Interviewer: The target is an ArsR family transcriptional regulator from Pseudomonadota, or possibly one domain of it: MDAFSIQKARREQTRWRVLCWLDAHRPERMTDLALLALVQTLYQDATIHELQRELDYLADRNLLSIKRKGERWAMRLTYQGVDIVEYTVPCPDGIGRPKNPA

The starting design is a 94-residue minibinder: MSSREKRYRREVPELIKNFLEIMGRSMDVILDNDDDPEVLERRVKSVLEAEEEFLERLREFLPEVEDFPEERRIVENMIRNLEILIEDLERLRQ

Predicted starting complex, target first:
Amino acid sequence: MDAFSIQKARREQTRWRVLCWLDAHRPERMTDLALLALVQTLYQDATIHELQRELDYLADRNLLSIKRKGERWAMRLTYQGVDIVEYTVPCPDGIGRPKNPA
Amino acid sequence: MSSREKRYRREVPELIKNFLEIMGRSMDVILDNDDDPEVLERRVKSVLEAEEEFLERLREFLPEVEDFPEERRIVENMIRNLEILIEDLERLRQ
């Protein structure tokens, strides 16, 4: 697997895991720093900037909403994001949702 | 698996759960600022005290996982991210 494919898989997995962690944490919002610590259990070298890029990707697709206060971001799933995590709708390209629920 | 390893496999997930709870409390303060400075100061002080106590717990725990690289890194990341949040909250008091 080449470096490009590894990076793509990492972005897609990060996006999926972010949605899952936000779902497990509902109804409360989760901070970007809390999410970063969780992402770092998968990818030790993950940075806040890398995470924020993936959060913007998901927000642009209306799967989560972001409140921004200075450098801190807080996220919550939209109902469209919940539908993805609960497998009630097809998963869009760019999100690494497993074929079957765990 | 050693007795210490079994304990750490249980304790690290519990620390993560506690970390998420305390981060959520702090975010509530950051997002829902009261107009009353006395109320804001009390809320910020309360979450900072809890965060400093938890940070101490993480630091005291860190040597217990020094032989377990994955657990050590998870705890180190929680410490770093918590330190950043504490700095952010302290700036609110400024």

Where do they meet?

Designer: The binder's first helix lies against the target's Met30, Thr31, Leu33 and Ala34 and reaches strand residues including Lys67, Lys69 and Arg72. Its third helix runs past the target's Leu33, Gln40, Thr41 and Gln44. All structures and outcomes here are computed predictions, untested by experiment. Each mutant is compared with the parent, meaning the best design so far.

Interviewer: What happens to binding in the mutant with the binder's Asp88 changed to Gln?

Designer: It likely stays put, so the parent stays too. Asp88 forms a salt bridge with the target's Arg72, while Gln hydrogen-bonds to both Glu71 and Arg72. Neutral hydrogen bonds seem an adequate replacement for the charge pair.

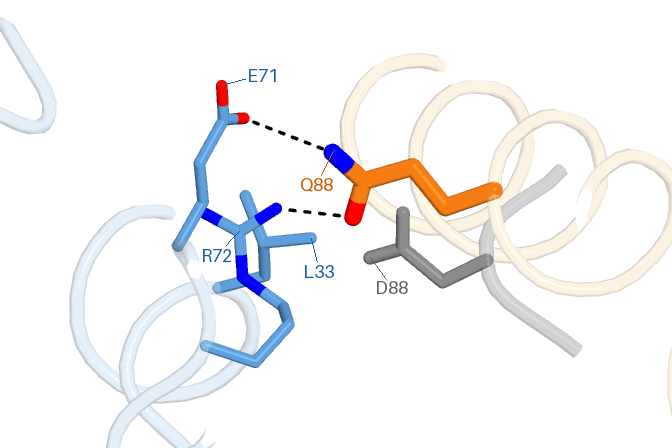
Asp88 to Gln near the target's Glu71 and Arg72, with the old side chain gray, the new one orange and target residues blue. Dashes in these pictures mark polar contacts in a single prediction; the text goes by what most predictions agree on, which may be fewer bonds.

Interviewer: What happens to binding when the binder carries Asp88 to Arg?

Designer: It probably deteriorates sharply, and the substitution is dropped. No reliable binding arrangement emerges. A positive charge replaces the negative one facing the target's Arg72, so repulsion is a plausible cause.

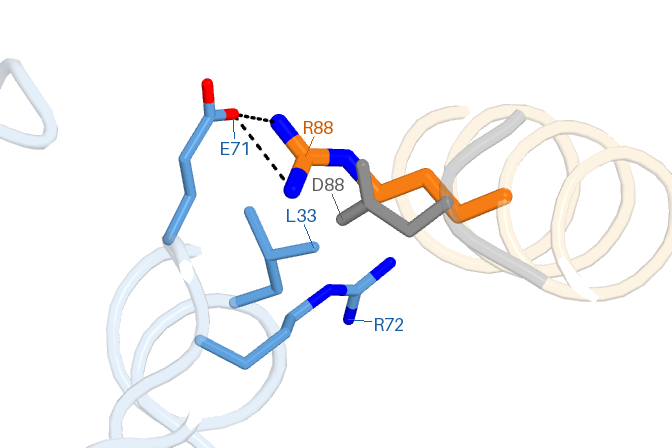
Asp88 to Arg, with the target's Leu33, Glu71 and Arg72.

Interviewer: Suppose Met27 to Phe were introduced. What would happen to binding?

Designer: It would likely improve greatly, and this mutant becomes the parent. Met27, in the first helix, touches the target's Thr31, Arg72, Trp73 and Ala74. Phe keeps all of these and reaches Lys67. A broad, rigid ring probably covers this strand surface better than a flexible chain, helped by the greasy stems of lysine and arginine.

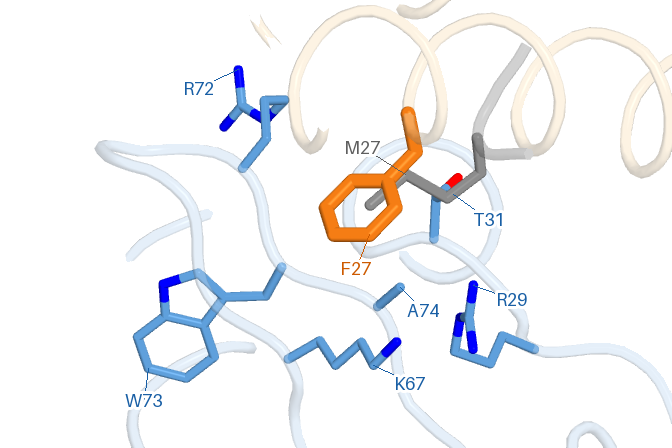
Met27 to Phe among the target's Thr31, Lys67, Arg72, Trp73 and Ala74.

Interviewer: Is a mutant with Leu20 to Met, Phe27 to Tyr, Arg80 to Lys and Leu85 to Met a weaker or stronger partner?

Designer: Much weaker, the prediction suggests, so none is kept. Both methionines touch more of the target, but Lys80 loses arginine's hydrogen bond to the target's Gln40. Tyr27 trades packing against Lys67 for a hydrogen bond to its backbone. The blame cannot be divided, though extra contacts evidently guarantee nothing.

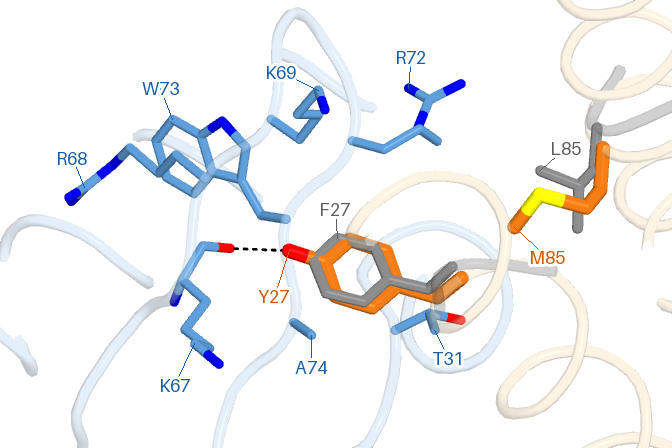
Phe27 to Tyr and Leu85 to Met, with target residues including Lys67, Arg72 and Trp73.

Interviewer: What happens to binding with Asn81 to Gln and Asp88 to Leu?

Designer: It likely falls a long way, and the parent stands. The placement becomes uncertain. In the parent, Asn81 hydrogen-bonds to the target's Gln40 and the backbone of Leu33, a geometry that a longer side chain may miss. Leu88 also offers Arg72 no polar partner. Either could be responsible.

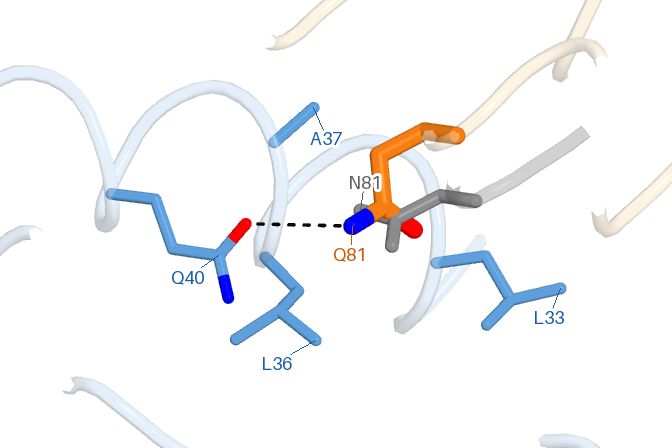
Asn81 to Gln beside the target's Leu33, Ala37 and Gln40.

Interviewer: And when the binder carries Leu20 to Ile?

Designer: Binding probably improves, and Ile20 joins the parent. Both side chains rest against the target's His25 and Met30, so the contacts don't explain the gain. Isoleucine's branching may simply fit better.

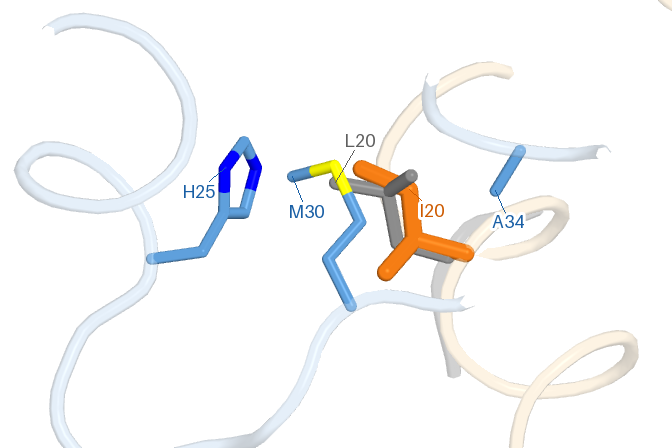
Leu20 to Ile near the target's His25, Met30 and Ala34.

Interviewer: Suppose Ile74 to Val were introduced?

Designer: Probably little change at all, and Ile74 stays. Either residue meets the target's Thr41 from the third helix, so the extra carbon seems to matter little.

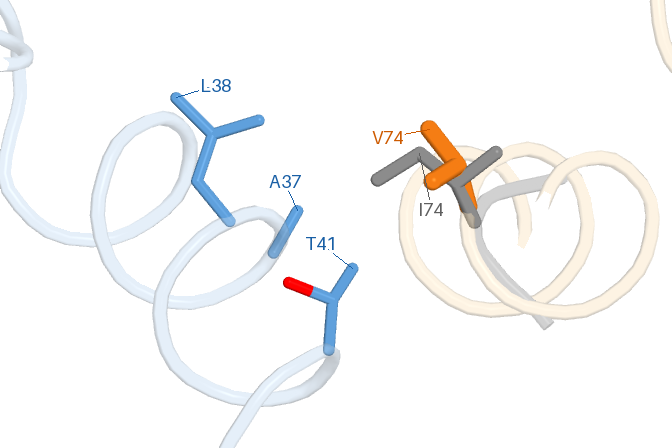
Ile74 to Val beside the target's Ala37, Leu38 and Thr41.

Interviewer: Is the mutant with Arg73 to Asn and Asp88 to His weaker or stronger?

Designer: Stronger, by prediction, and both are carried forward. Arg73 lay against the target's Gln44, whereas Asn only brushes Gln40 and Thr41. His88 gives up the salt bridge and just grazes Arg72. These lighter contacts don't account for the gain, but the salt bridge again looks dispensable.

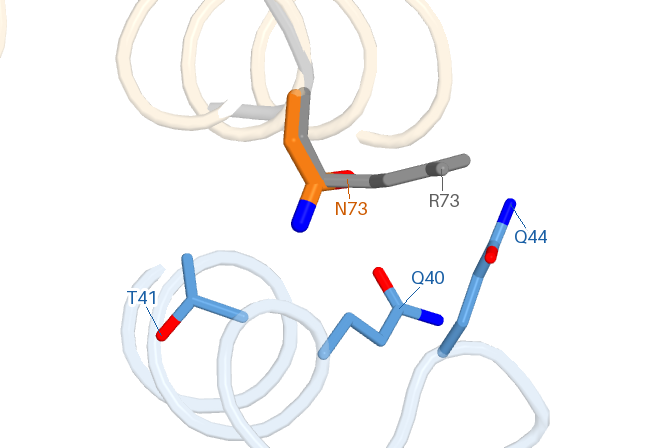
Arg73 to Asn with the target's Gln40, Thr41 and Gln44.

Interviewer: What happens to binding with Met1 to Pro and Ile16 to Met?

Designer: It likely drops steeply, so both are discarded. Position 1 makes no lasting target contact either way. Met16 meets the target's Leu38 more fully than Ile did, while the binder's Ile74 loses touch with Ala37. The longer chain might shift the helices, but the cause is unclear.

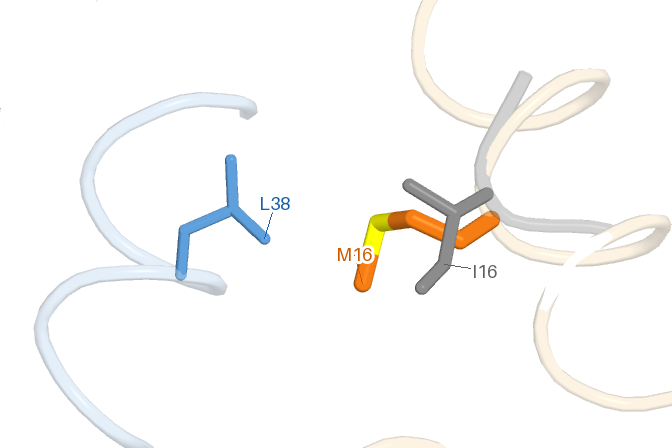
Ile16 to Met next to the target's Leu38.

Interviewer: What if the binder carries Phe19 to Gln, Phe27 to Met, Ile30 to Val and Asn33 to Gly?

Designer: Binding probably deteriorates badly, and the parent is unchanged. Gln19 largely withdraws from the target's Ala34 and Ala37, and Met27 loses the ring's contacts with Arg29, Lys67 and Ala74. Val30 still touches Lys69, while Gly33 loses a faint contact there. Since Phe beat Met at position 27 on its own, that reversal is a likely contributor.

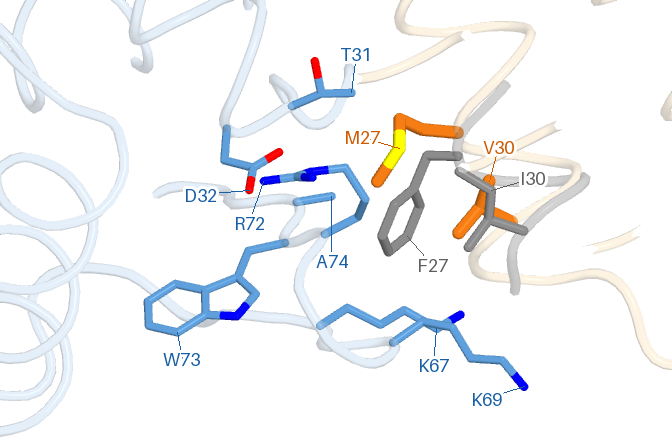
Phe27 to Met and Ile30 to Val, with the target's Thr31, Lys67, Lys69 and Arg72.

Interviewer: Suppose Met23 to Thr, Asn77 to Ser, Arg80 to Tyr and Ile84 to Leu were introduced?

Designer: Binding would probably weaken greatly, so none survives. The complex has no dependable predicted structure. In the parent, Met23 and Ile84 cover the target's Leu33, Asn77 hydrogen-bonds to the backbone of Ala37, and Arg80 to Gln40. Shorter or differently shaped side chains may loosen the hold on that helix, though no single culprit is identifiable.

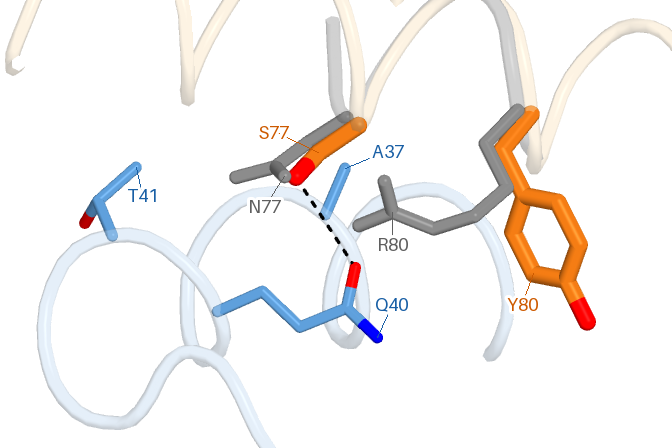
Asn77 to Ser and Arg80 to Tyr near the target's Ala37, Gln40 and Thr41.

Interviewer: Is the mutant with Phe27 to Leu and Arg80 to Tyr weaker or stronger?

Designer: Far weaker, it is predicted, and it is set aside. It finds no convincing position on the target. Leu probably cannot span the patch that Phe27 covers, and Tyr may not reproduce Arg80's bond to the target's Gln40. The two effects cannot be separated.

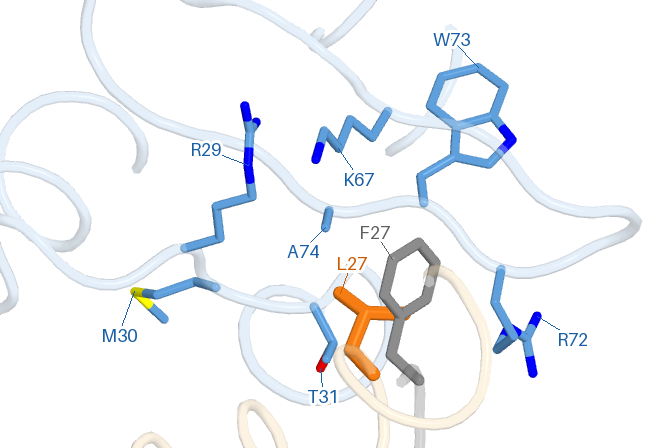
Phe27 to Leu amid the target's Thr31, Lys67, Arg72 and Trp73.

Interviewer: What happens to binding in the Leu82 to Val mutant?

Designer: It likely goes down heavily, so Leu82 stays. The docking becomes unreliable, although Leu82 has no persistent contact with the target. Valine is smaller and less suited to helices, so it may unsettle the third helix, where Asn81 sits next door.

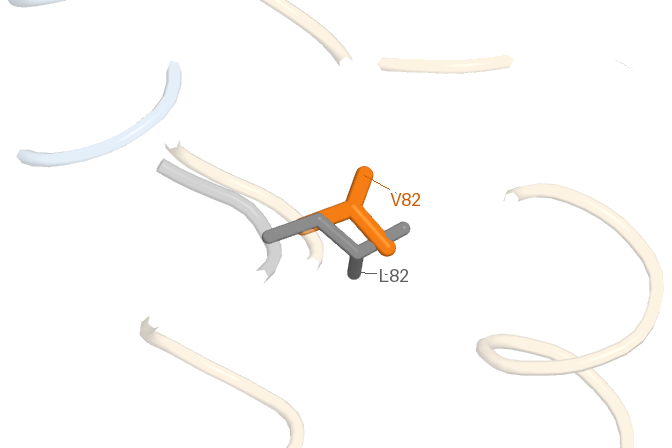
Leu82 to Val, with no target residue close enough to show.

Interviewer: What happens when the binder carries Asp34 to Gly and Ile84 to Arg?

Designer: Binding probably deteriorates severely, and neither is kept. Again no trustworthy arrangement appears. Asp34 is a loop residue without regular target contact, but Ile84 rests on the target's Leu33. Arginine would put a charge against that hydrophobic residue and near Arg72, though glycine could also loosen the loop.

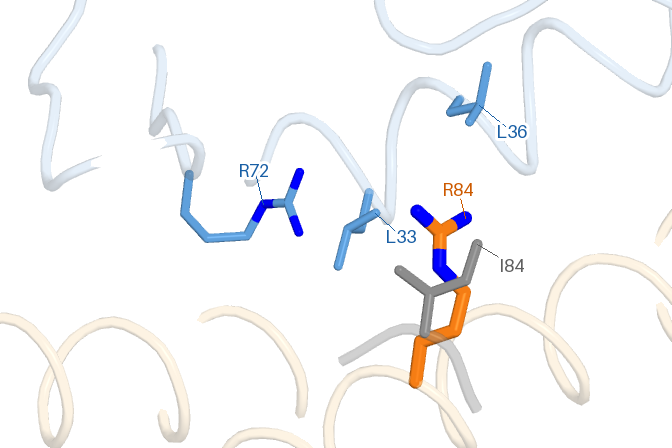
Ile84 to Arg beside the target's Leu33, Leu36 and Arg72.

Interviewer: Suppose Phe54 to Leu were introduced?

Designer: Binding would probably weaken a great deal, and Phe54 is retained. It lies in the second helix, away from the target, yet the mutant's placement is in doubt. Presumably the large ring supports the fold that positions the binding helices.

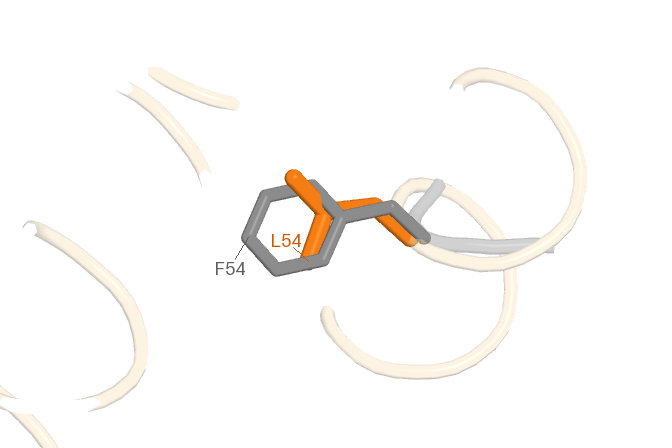
Phe54 to Leu, with the mutant overlaid on the parent's pose and no target residue near enough to show.

Interviewer: Is a mutant with Phe19 to Leu, Leu31 to Ser, Asn33 to Asp and Glu70 to Arg weaker or stronger?

Designer: Stronger, the modelling suggests, and all four enter the parent. Asp33 turns a glancing contact with the target's Lys69 into a salt bridge, and Ser31 touches Lys69 where Leu touched Lys67. Arg70 hydrogen-bonds to the backbone of Thr41, which Glu did not contact. Leu19 mostly leaves Ala34 and Ala37, while the binder's Ile20 picks up Ala34. The new polar links may drive the gain, but no substitution is isolated.

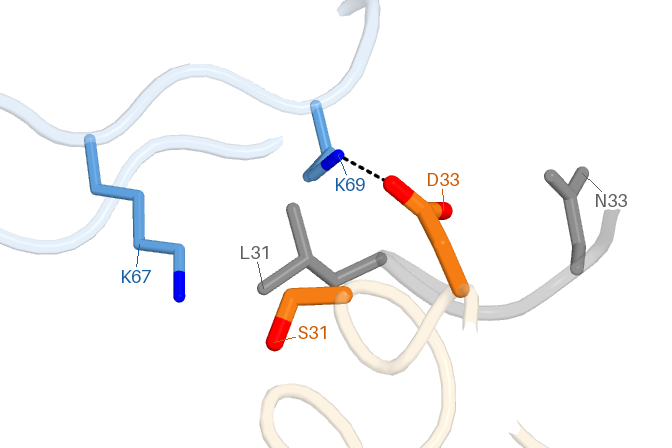
Leu31 to Ser and Asn33 to Asp with the target's Lys67 and Lys69.

Interviewer: What happens to binding with Glu66 to Lys and Arg80 to Lys?

Designer: It likely holds steady, and the parent remains. Neither position engages the target consistently, before or after. Arg80 has already lost its bond to the target's Gln40 in this parent, which may explain the tolerance.

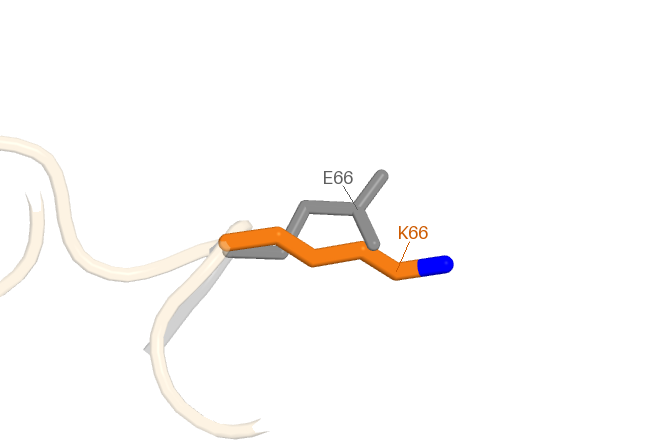
Glu66 to Lys, with no target residue within drawing range.

Interviewer: And when the binder carries Met23 to Tyr, Ile74 to Gln, Leu85 to Val and His88 to Asp?

Designer: Binding probably deteriorates markedly, so all are dropped. Tyr23 adds contact with the target's Thr31, Gln74 still meets Thr41, Val85 only skims Leu33, and Asp88 restores the salt bridge to Arg72. However, the binder's Asn81 loses its hydrogen bond to the backbone of Leu33. The bulky tyrosine might push that region apart, though any of the four could contribute.

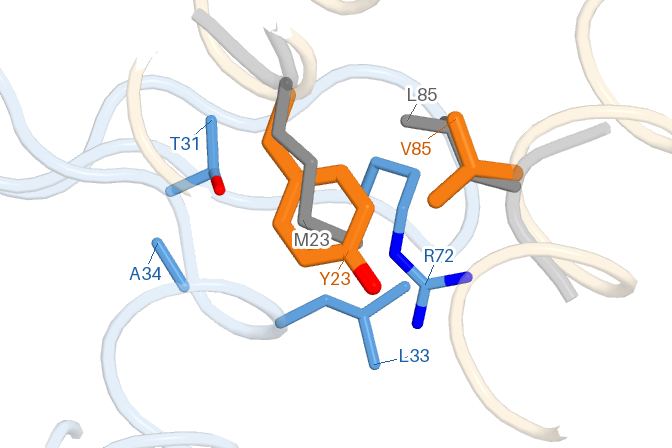
Met23 to Tyr and Leu85 to Val around the target's Thr31, Leu33, Ala34 and Arg72.

Interviewer: Suppose Ile30 to Met were introduced?

Designer: Probably little change in binding, so Ile30 remains. Ile grazes the target's Lys69, whereas Met reaches Arg72, and the binder's Ser31 loses its Lys69 contact. The gain and loss may cancel.

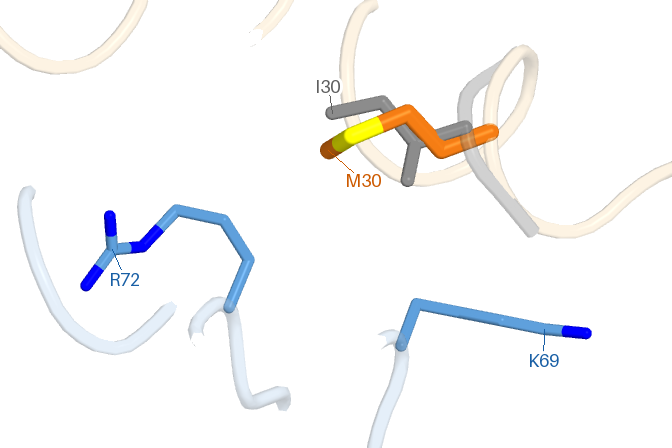
Ile30 to Met with the target's Lys69 and Arg72.

Interviewer: Which design comes out best overall?

Designer: The current parent, predicted to bind far better than the start and with a confidently modelled interface. It carries Phe19 to Leu, Leu20 to Ile, Met27 to Phe, Leu31 to Ser, Asn33 to Asp, Glu70 to Arg, Arg73 to Asn and Asp88 to His: MSSREKRYRREVPELIKNLIEIMGRSFDVISDDDDDPEVLERRVKSVLEAEEEFLERLREFLPEVEDFPRERNIVENMIRNLEILIEHLERLRQ

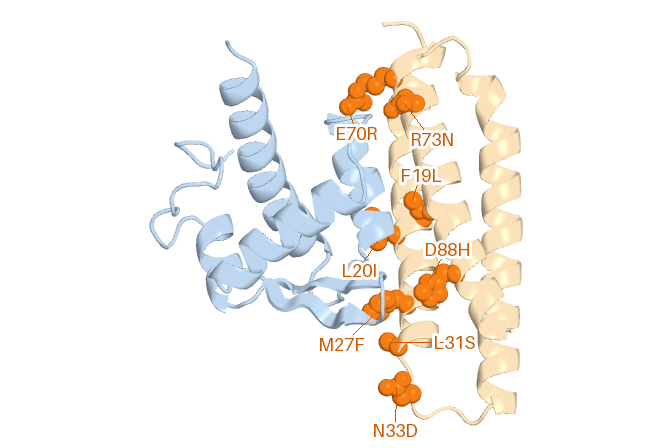
The whole final complex, with the target pale blue, the binder pale orange and side chains that differ from the start as orange spheres.

Interviewer: What does this target want from a binder?

Designer: The predictions favor Phe at binder position 27, spread across the target's Thr31 and the strands around Lys67 and Arg72. That is the clearest single gain. They favor hydrophobic side chains alongside it: Ile20 against the target's Met30 and Ala34, Ile16 against Leu38, Met23 and Ile84 over Leu33, and Ile or Val at 74 against Thr41.

Polar residues complete the modelled interface, although their individual worth is less certain. The binder's Asn81 and Asn77 hydrogen-bond along the target's Leu33 to Gln44 stretch, Arg70 reaches the backbone of Thr41, and Asp33 pairs with Lys69. Position 88, facing the target's Arg72, accepts Asp, Gln or His.

The predictions argue against Arg at 88 and against shrinking Leu82 or Phe54, which seem to support the binder's fold. More tentatively, since those substitutions came in groups, they disfavor replacing Phe27, lengthening Asn81, or putting a charge at 84.